# Mutating a minibinder against 2-C-methyl-D-erythritol 2,4-cyclodiphosphate synthase

Target sequence: MFATGIGYDVHCLVEGRPLVLGGVTFDYPLGLEGHSDADVLCHAIADAILGAAGEPDIGHLFPNTDESIRGISSLEILRRVRAVLDERGHVLNTIDSTLIAEAPKIGPHLMAMKENIAGALGLPPGHVGIKATTNEKLGFLGRGEGIAAMAVAAIERQ

Starting binder sequence: GRLEHLQRLYRTAEGMERFFQEMLAAARRTGRDDEEEIAAKESMIRVLQAAKRSLEREIAEARAAQ

A model of the two together, with the target as the first chain:
């Protein structure tokens, strides 16, 4: 049986933090605020997978109040989400995702990001789609004050 | 339960689809996006439409199992 999940995440851009997206550190003056490495793409993907499995979202599984996960790599979050699927007997099939960012340009890093995410999830890179676009200068995303991601996941439920 | 969860996902997909449709229209009016940025919006709309079709089948199956 195939099941579908959808995830969304957004983080503010702040000074003094590295920008990590899809497990790649970008050369950019701002980074994303958060308790983990704030990798908004990995978080949206995690929520899409959990949603397809009917599990609580990433905030329930990795609460900001849990000091044991402070600074955790979001690729490790993806590995743990994959382990939840394995425990339930579900099979992860495909991921498609879109980053919404006015800057920086994502294109030069897309293959590395796909490889990182696919590796963490145990998928072939061709099963992980990553795209980037702008928010059309609208709202805080359009003013460059944050970055968002949306993801769709397909799993086989057992 | 499961039916309520699926119906919530369907409404979420509808909202996200509408969001990208609005952003695509804005991008076409302003000409601010490059070709890849336009294609990304178009692609996500198609992905969300496919997700809605899958969710419709899952909802129908969940209703039949009640």
């Amino acid at each position: 049986m195939f099941a579908t999940g959808i995830g969304y995440d957004v983080h503010c851009l702040v000074e003094g933090r590295p920008l990590v997206l899809g497990g790649v550190t970008f050369d950019y003056p701002l980074g994303l605020e958060g308790h983990s490495d704030a990798d908004v793409l990995c978080h949206a993907i995690a929520d899409a997978i959990l949603g397809a499995a009917g599990e609580p979202d990433i905030g329930h599984l990795f609460p900001n109040t849990d000091e044991s996960i402070r600074g955790i790599s979001s690729l490790e979050i993806l590995r743990r989400v994959r382990a939840v699927l394995d425990e339930r007997g579900h099979v992860l099939n495909t991921i498609d995702s879109t980053l919404i960012a006015e800057a920086p340009k994502i294109g030069p890093h897309l293959m590395a990001m796909k490889e990182n995410i696919a590796g963490a999830l145990g998928l072939p890179p061709g099963h992980v789609g990553i795209k980037a676009t702008t928010n059309e200068k609208l709202g805080f995303l359009g003013r460059g004050e944050g970055i968002a991601a949306m993801a769709v996941a397909a799993i086989e439920r057992q | 339960g499961r039916l309520e969860h699926l119906q919530r996902l369907y409404r979420t997909a509808e909202g996200m689809e509408r969001f990208f449709q609005e952003m695509l229209a804005a991008a076409r009016r302003t000409g601010r996006d490059d070709e890849e940025e336009i294609a990304a919006k178009e692609s996500m709309i198609r992905v969300l439409q496919a997700a809605k079709r899958s969710l419709e089948r899952e909802i129908a199956e969940a209703r039949a199992a009640q």

The target is 2-C-methyl-D-erythritol 2,4-cyclodiphosphate synthase. The 66-residue binder lays two helices across its strands, which carry nonpolar Ile6, Ile100, Met150 and Val152 alongside polar Thr4, Asp96, Lys131 and Thr133. A target loop running from Thr134 to Leu138 borders the site.

All structures and outcomes here are computed estimates, not measurements. Each design is compared with the baseline, the best design so far.

## A40Y

Q: Binder Ala40, in helix 2, rests against target Lys131. How does A40Y alter the interaction?

A: The predicted interaction is greatly diminished, and the starting design remains the baseline. No reliable bound arrangement emerges, perhaps because this spot suits only a small side chain.

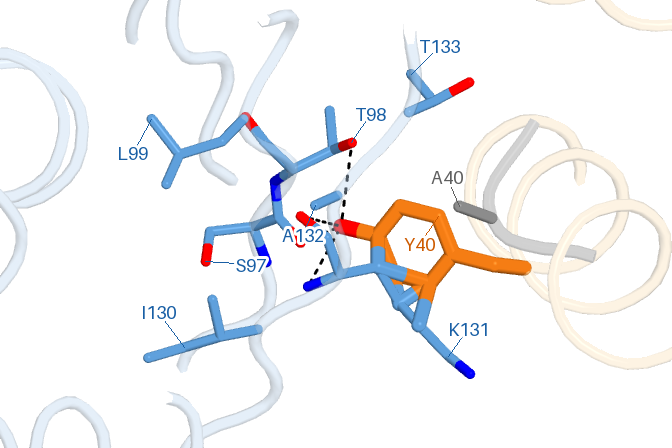
A40Y is shown with the old side chain in gray, the new one in orange, and target residues including Thr98, Lys131 and Thr133 in blue. In every panel, a dashed line is a polar contact in that particular model; the discussion ignores those that don't recur across predictions.

## S43T

Q: Binder Ser43, in helix 2, also lies against target Lys131. Would S43T bind any differently from the baseline?

A: Yes, it is predicted to bind far more weakly and is set aside. The binder's placement becomes uncertain. Threonine keeps the hydroxyl, but its extra methyl may crowd the lysine or suit the helix less well.

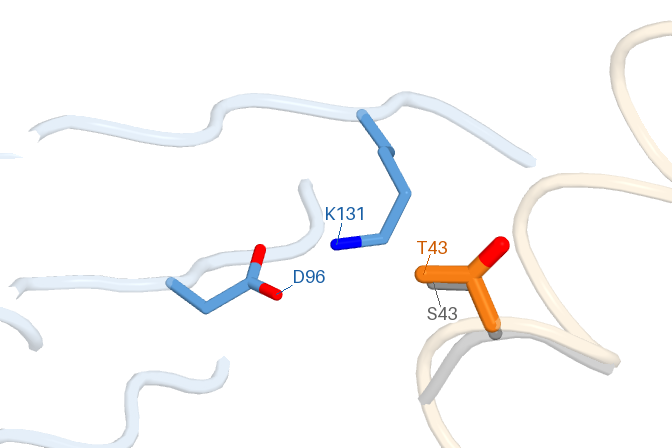
S43T is overlaid on the baseline's pose beside target Asp96 and Lys131.

## K41L

Q: Binder Lys41, in helix 2, forms a salt bridge with target Glu136 and hydrogen bonds to Thr133 and the Thr134 backbone. True or false: K41L would outperform the baseline?

A: False, it is expected to underperform badly and is dropped. No dependable complex is modelled. Leucine's side chain can form neither salt bridges nor hydrogen bonds, which probably explains the loss.

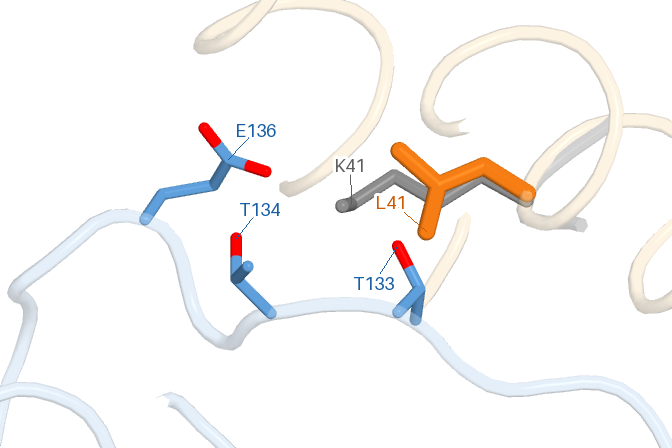
K41L is overlaid on the baseline's pose beside target Thr133, Thr134 and Glu136.

## V47P

Q: Binder Val47, in helix 2, sits against target Asp96 and Val152. How would V47P change the interaction?

A: It would weaken it sharply, by prediction, so valine stays. The binder finds no convincing position. Proline lacks a backbone amide hydrogen and probably distorts the helix.

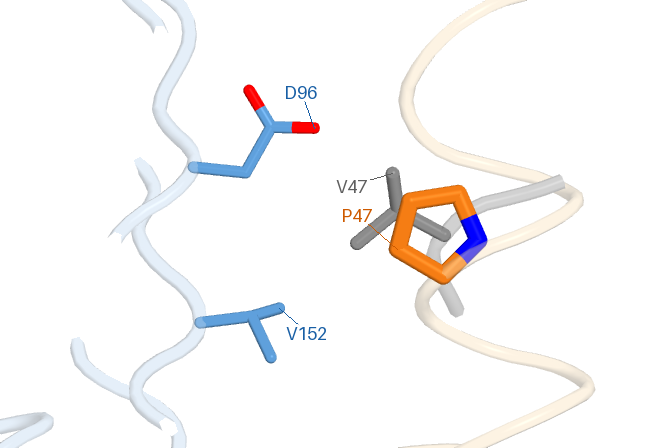
V47P appears with target Asp96 and Val152.

## A62V

Q: Binder Ala62, late in helix 2, makes no lasting contact with the target. Weaker or stronger: the binder with A62V?

A: Neither, as predicted binding is about the same, and the baseline stands. Valine makes no lasting contact either, suggesting that the position lies outside the interface.

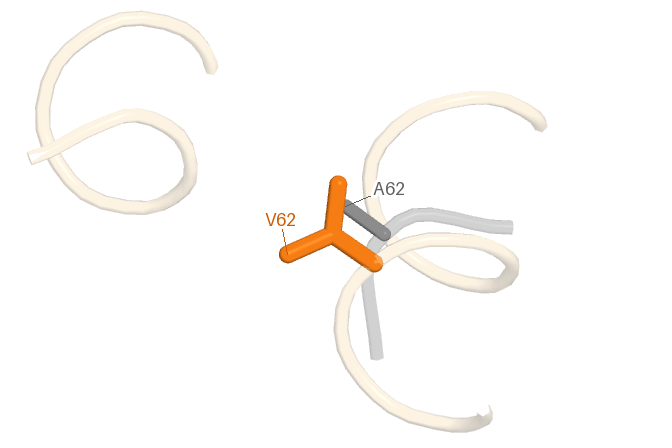
A62V appears with no target residue near enough to draw.

## A26P

Q: Binder Ala26, in helix 1, touches target Glu136. Can A26P be regarded as beneficial for engaging the target?

A: No, it is computed to be highly detrimental and is discarded. The bound structure is uncertain. Proline may disrupt helix 1 where it meets the target loop.

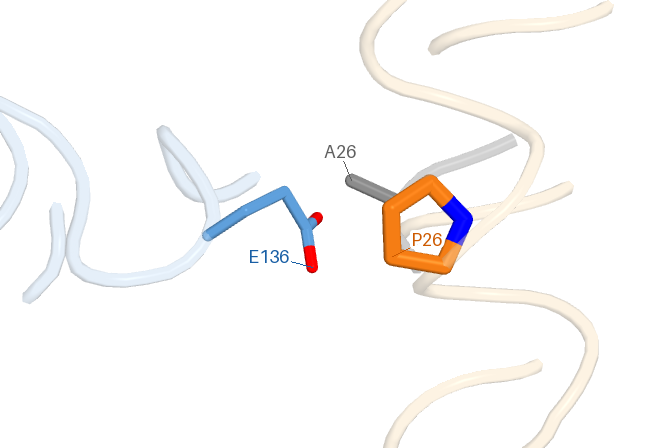
A26P is overlaid on the baseline's pose beside target Glu136.

## L9A

Q: Binder Leu9, in helix 1, only grazes target Thr4, Ile6 and Gly51. How does L9A alter the interaction?

A: The predicted interaction is enhanced, and L9A becomes the baseline. Ala9 merely brushes target Ile6, so the contacts do not explain the gain. A smaller side chain might let the helix settle more comfortably.

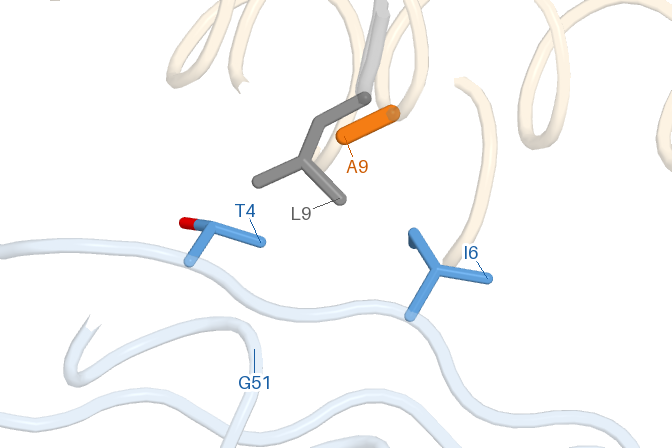
L9A appears with target Thr4, Ile6 and Gly51.

## M16K

Q: Binder Met16, in helix 1, nestles against target Tyr8 and Met150. Would adding M16K change binding?

A: Yes, binding is predicted to be much weaker, so methionine stays. No trustworthy placement results. Burying lysine's charge against largely nonpolar neighbors is probably costly.

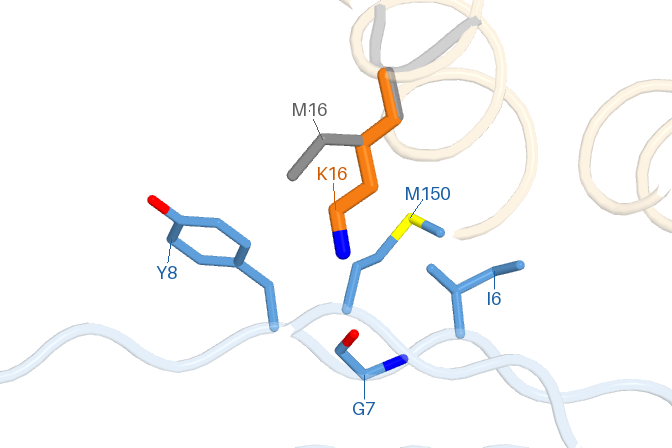
M16K is overlaid on the baseline's pose beside target Ile6, Gly7, Tyr8 and Met150.

## M23Y

Q: Binder Met23, in helix 1, leans on target Glu136 and Leu138. True or false: M23Y would outperform the baseline?

A: False, it is predicted to fall far short and is not kept. The binder cannot be placed reliably. A rigid ring with a polar tip may fit the target loop less well than flexible, nonpolar methionine.

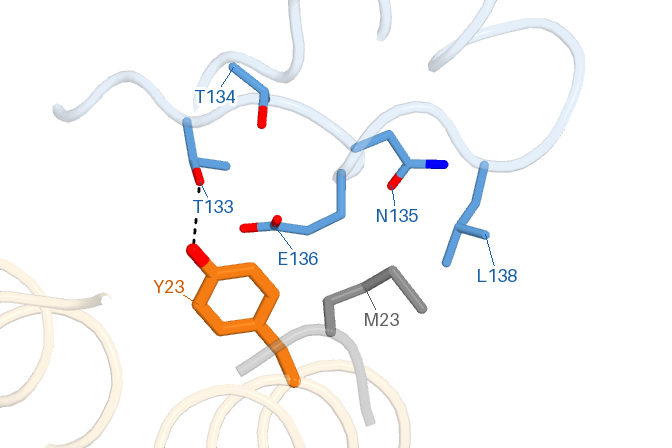
M23Y appears with target Thr133, Thr134, Asn135, Glu136 and Leu138.

## H5L

Q: Binder His5, early in helix 1, touches target Gly51 and hydrogen bonds to its backbone. How would H5L change the interaction?

A: It would greatly weaken the modelled interaction, so histidine stays. Leu5 has no persistent target contact. Losing the hydrogen bond probably loosens this end of the helix.

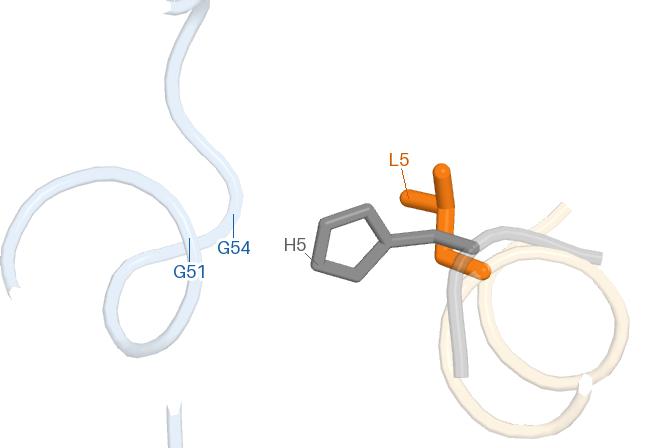
H5L appears with target Gly51 and Gly54.

## A51V

Q: Binder Ala51, in helix 2, lightly brushes target Thr4, Ile6 and Val152. Weaker or stronger: the binder with A51V?

A: Much weaker, by prediction, and the baseline holds. Val51 presses against target Ile6 and Val152, while binder Val47 loses contact with target Asp96. The added bulk may shift the helix, so a new contact need not mean a better fit.

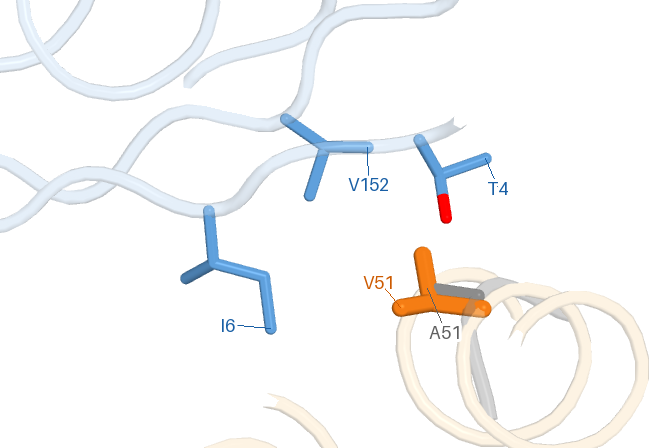
A51V appears with target Thr4, Ile6 and Val152.

## A40D

Q: Binder Ala40, in helix 2, still rests against target Lys131. Can A40D be regarded as beneficial?

A: No, it is predicted to be severely detrimental and is dropped. Although aspartate could in principle pair with lysine, no credible complex forms. Together with A40Y, this suggests a tight spot with little tolerance for larger or more polar groups.

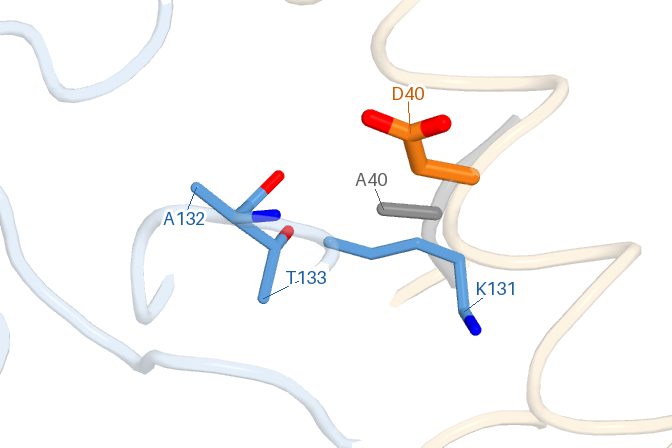
A40D appears with target Lys131, Ala132 and Thr133.

## E61Y

Q: Binder Glu61, late in helix 2, just reaches target Met1. How does E61Y alter the interaction?

A: The computed interaction is diminished, so glutamate stays. Tyr61 lies against target Met1, and binder Arg32 gains a hydrogen bond to the backbone of target Glu136. These added contacts leave the decline unexplained.

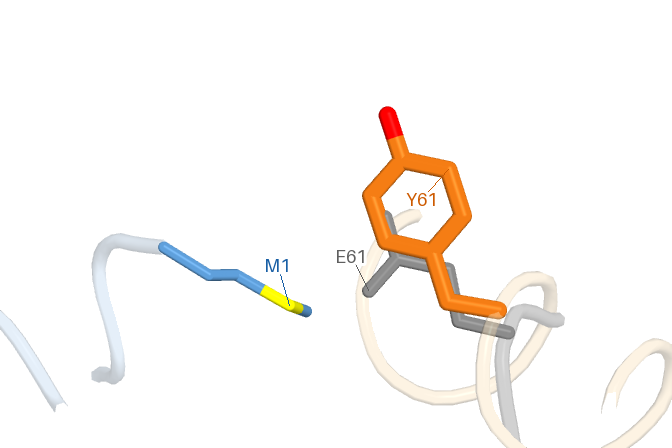
E61Y appears with target Met1.

## F20M

Q: Binder Phe20, in helix 1, sits against target Ile100 and Met150. Would F20M bind any differently from the baseline?

A: Yes, it is predicted to bind far more strongly, making L9A+F20M the baseline. Met20 keeps the contact with Met150 but not Ile100. Binder Ala27 now meets target Glu136, while binder Met16 leaves target Tyr8. A flexible nonpolar chain may let helix 1 seat itself better than the ring does.

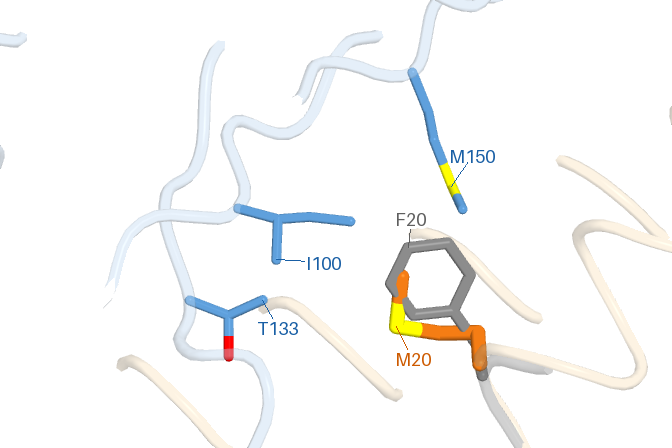
F20M appears with target Ile100, Thr133 and Met150.

## F19Y

Q: Binder Phe19, in helix 1, contacts target Met150. True or false: F19Y would outperform the baseline?

A: True, it is expected to outperform it, and F19Y is carried forward. Tyr19 trades the Met150 contact for a hydrogen bond to target Asn135. The added hydroxyl probably helps by reaching a polar partner at the edge of the nonpolar patch.

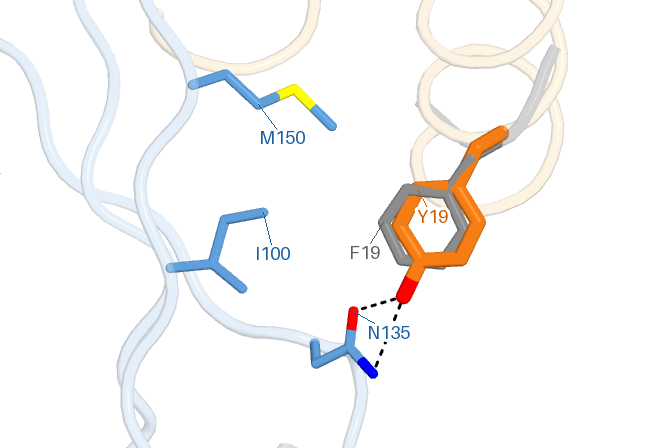
F19Y appears with target Ile100, Asn135 and Met150.

## M23E

Q: Binder Met23, in helix 1, now lies against target Asn135, Glu136 and Leu138. How would M23E change the interaction?

A: It would sharply weaken the predicted interaction, so the baseline stands. No clear binding position emerges. Glutamate may repel Glu136 and, like tyrosine, fail to reproduce methionine's pliable, nonpolar fit.

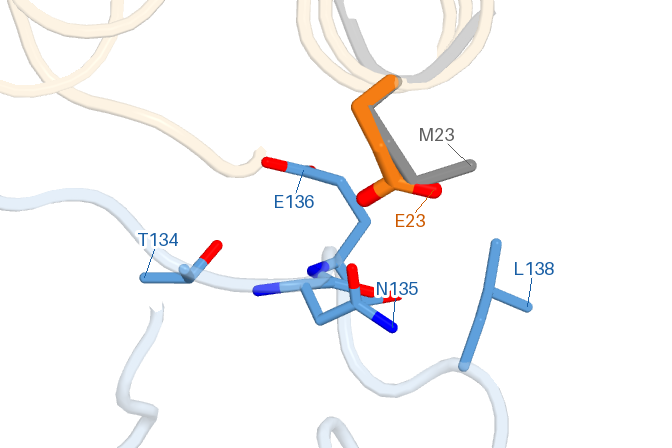
M23E is overlaid on the baseline's pose beside target Thr134, Asn135, Glu136 and Leu138.

## L9A+F19Y+F20M

The best design overall is L9A+F19Y+F20M. It is predicted to bind far better than the start, and its interface is modelled with confidence.

Final sequence: GRLEHLQRAYRTAEGMERYMQEMLAAARRTGRDDEEEIAAKESMIRVLQAAKRSLEREIAEARAAQ

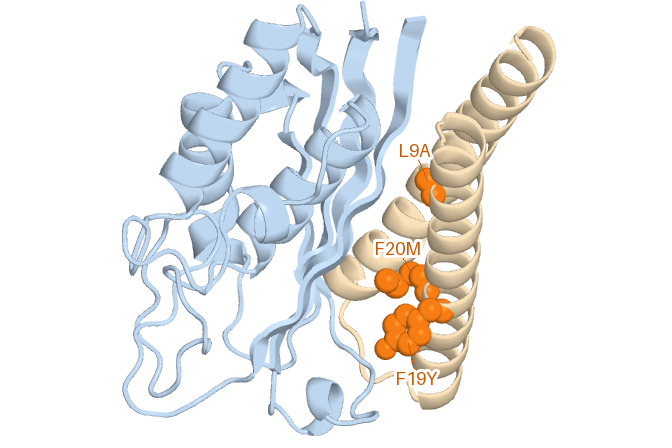
The whole final complex shows the target in pale blue and the binder in pale orange, with the side chains of L9A+F19Y+F20M as orange spheres.

## What this target wants from a binder

On binder helix 1, the predictions favor flexible, nonpolar methionines: Met16 against target Ile6 and Met150, Met20 against Met150, and Met23 against the loop around Leu138. They prefer alanine to leucine at binder position 9. They also favor hydrogen bonds on either side of this patch, from binder His5 to the target Gly51 backbone and from binder Tyr19 to target Asn135.

On binder helix 2, they favor small side chains, with Ala40 and Ser43 beside target Lys131 and Ala51 near target Ile6 and Val152. Binder Lys41 supplies the charge and hydrogen bonds that suit target Thr133, Thr134 and Glu136. The modelled interface also pairs binder Glu37 with target Lys105, binder Met44 with target Ser97, Thr98 and Met150, and binder Ser54 and Glu58 with target Thr4, though no mutation tests these.

The predictions disfavor prolines at binder positions 26 and 47, lysine at 16, glutamate or tyrosine at 23, added bulk at 40, 43 or 51, and leucine in place of His5 or Lys41. Larger side chains at 61 and 62 bring no predicted benefit. Overall, they favor side chains matched in size and polarity to the nearby target surface over simply adding contacts.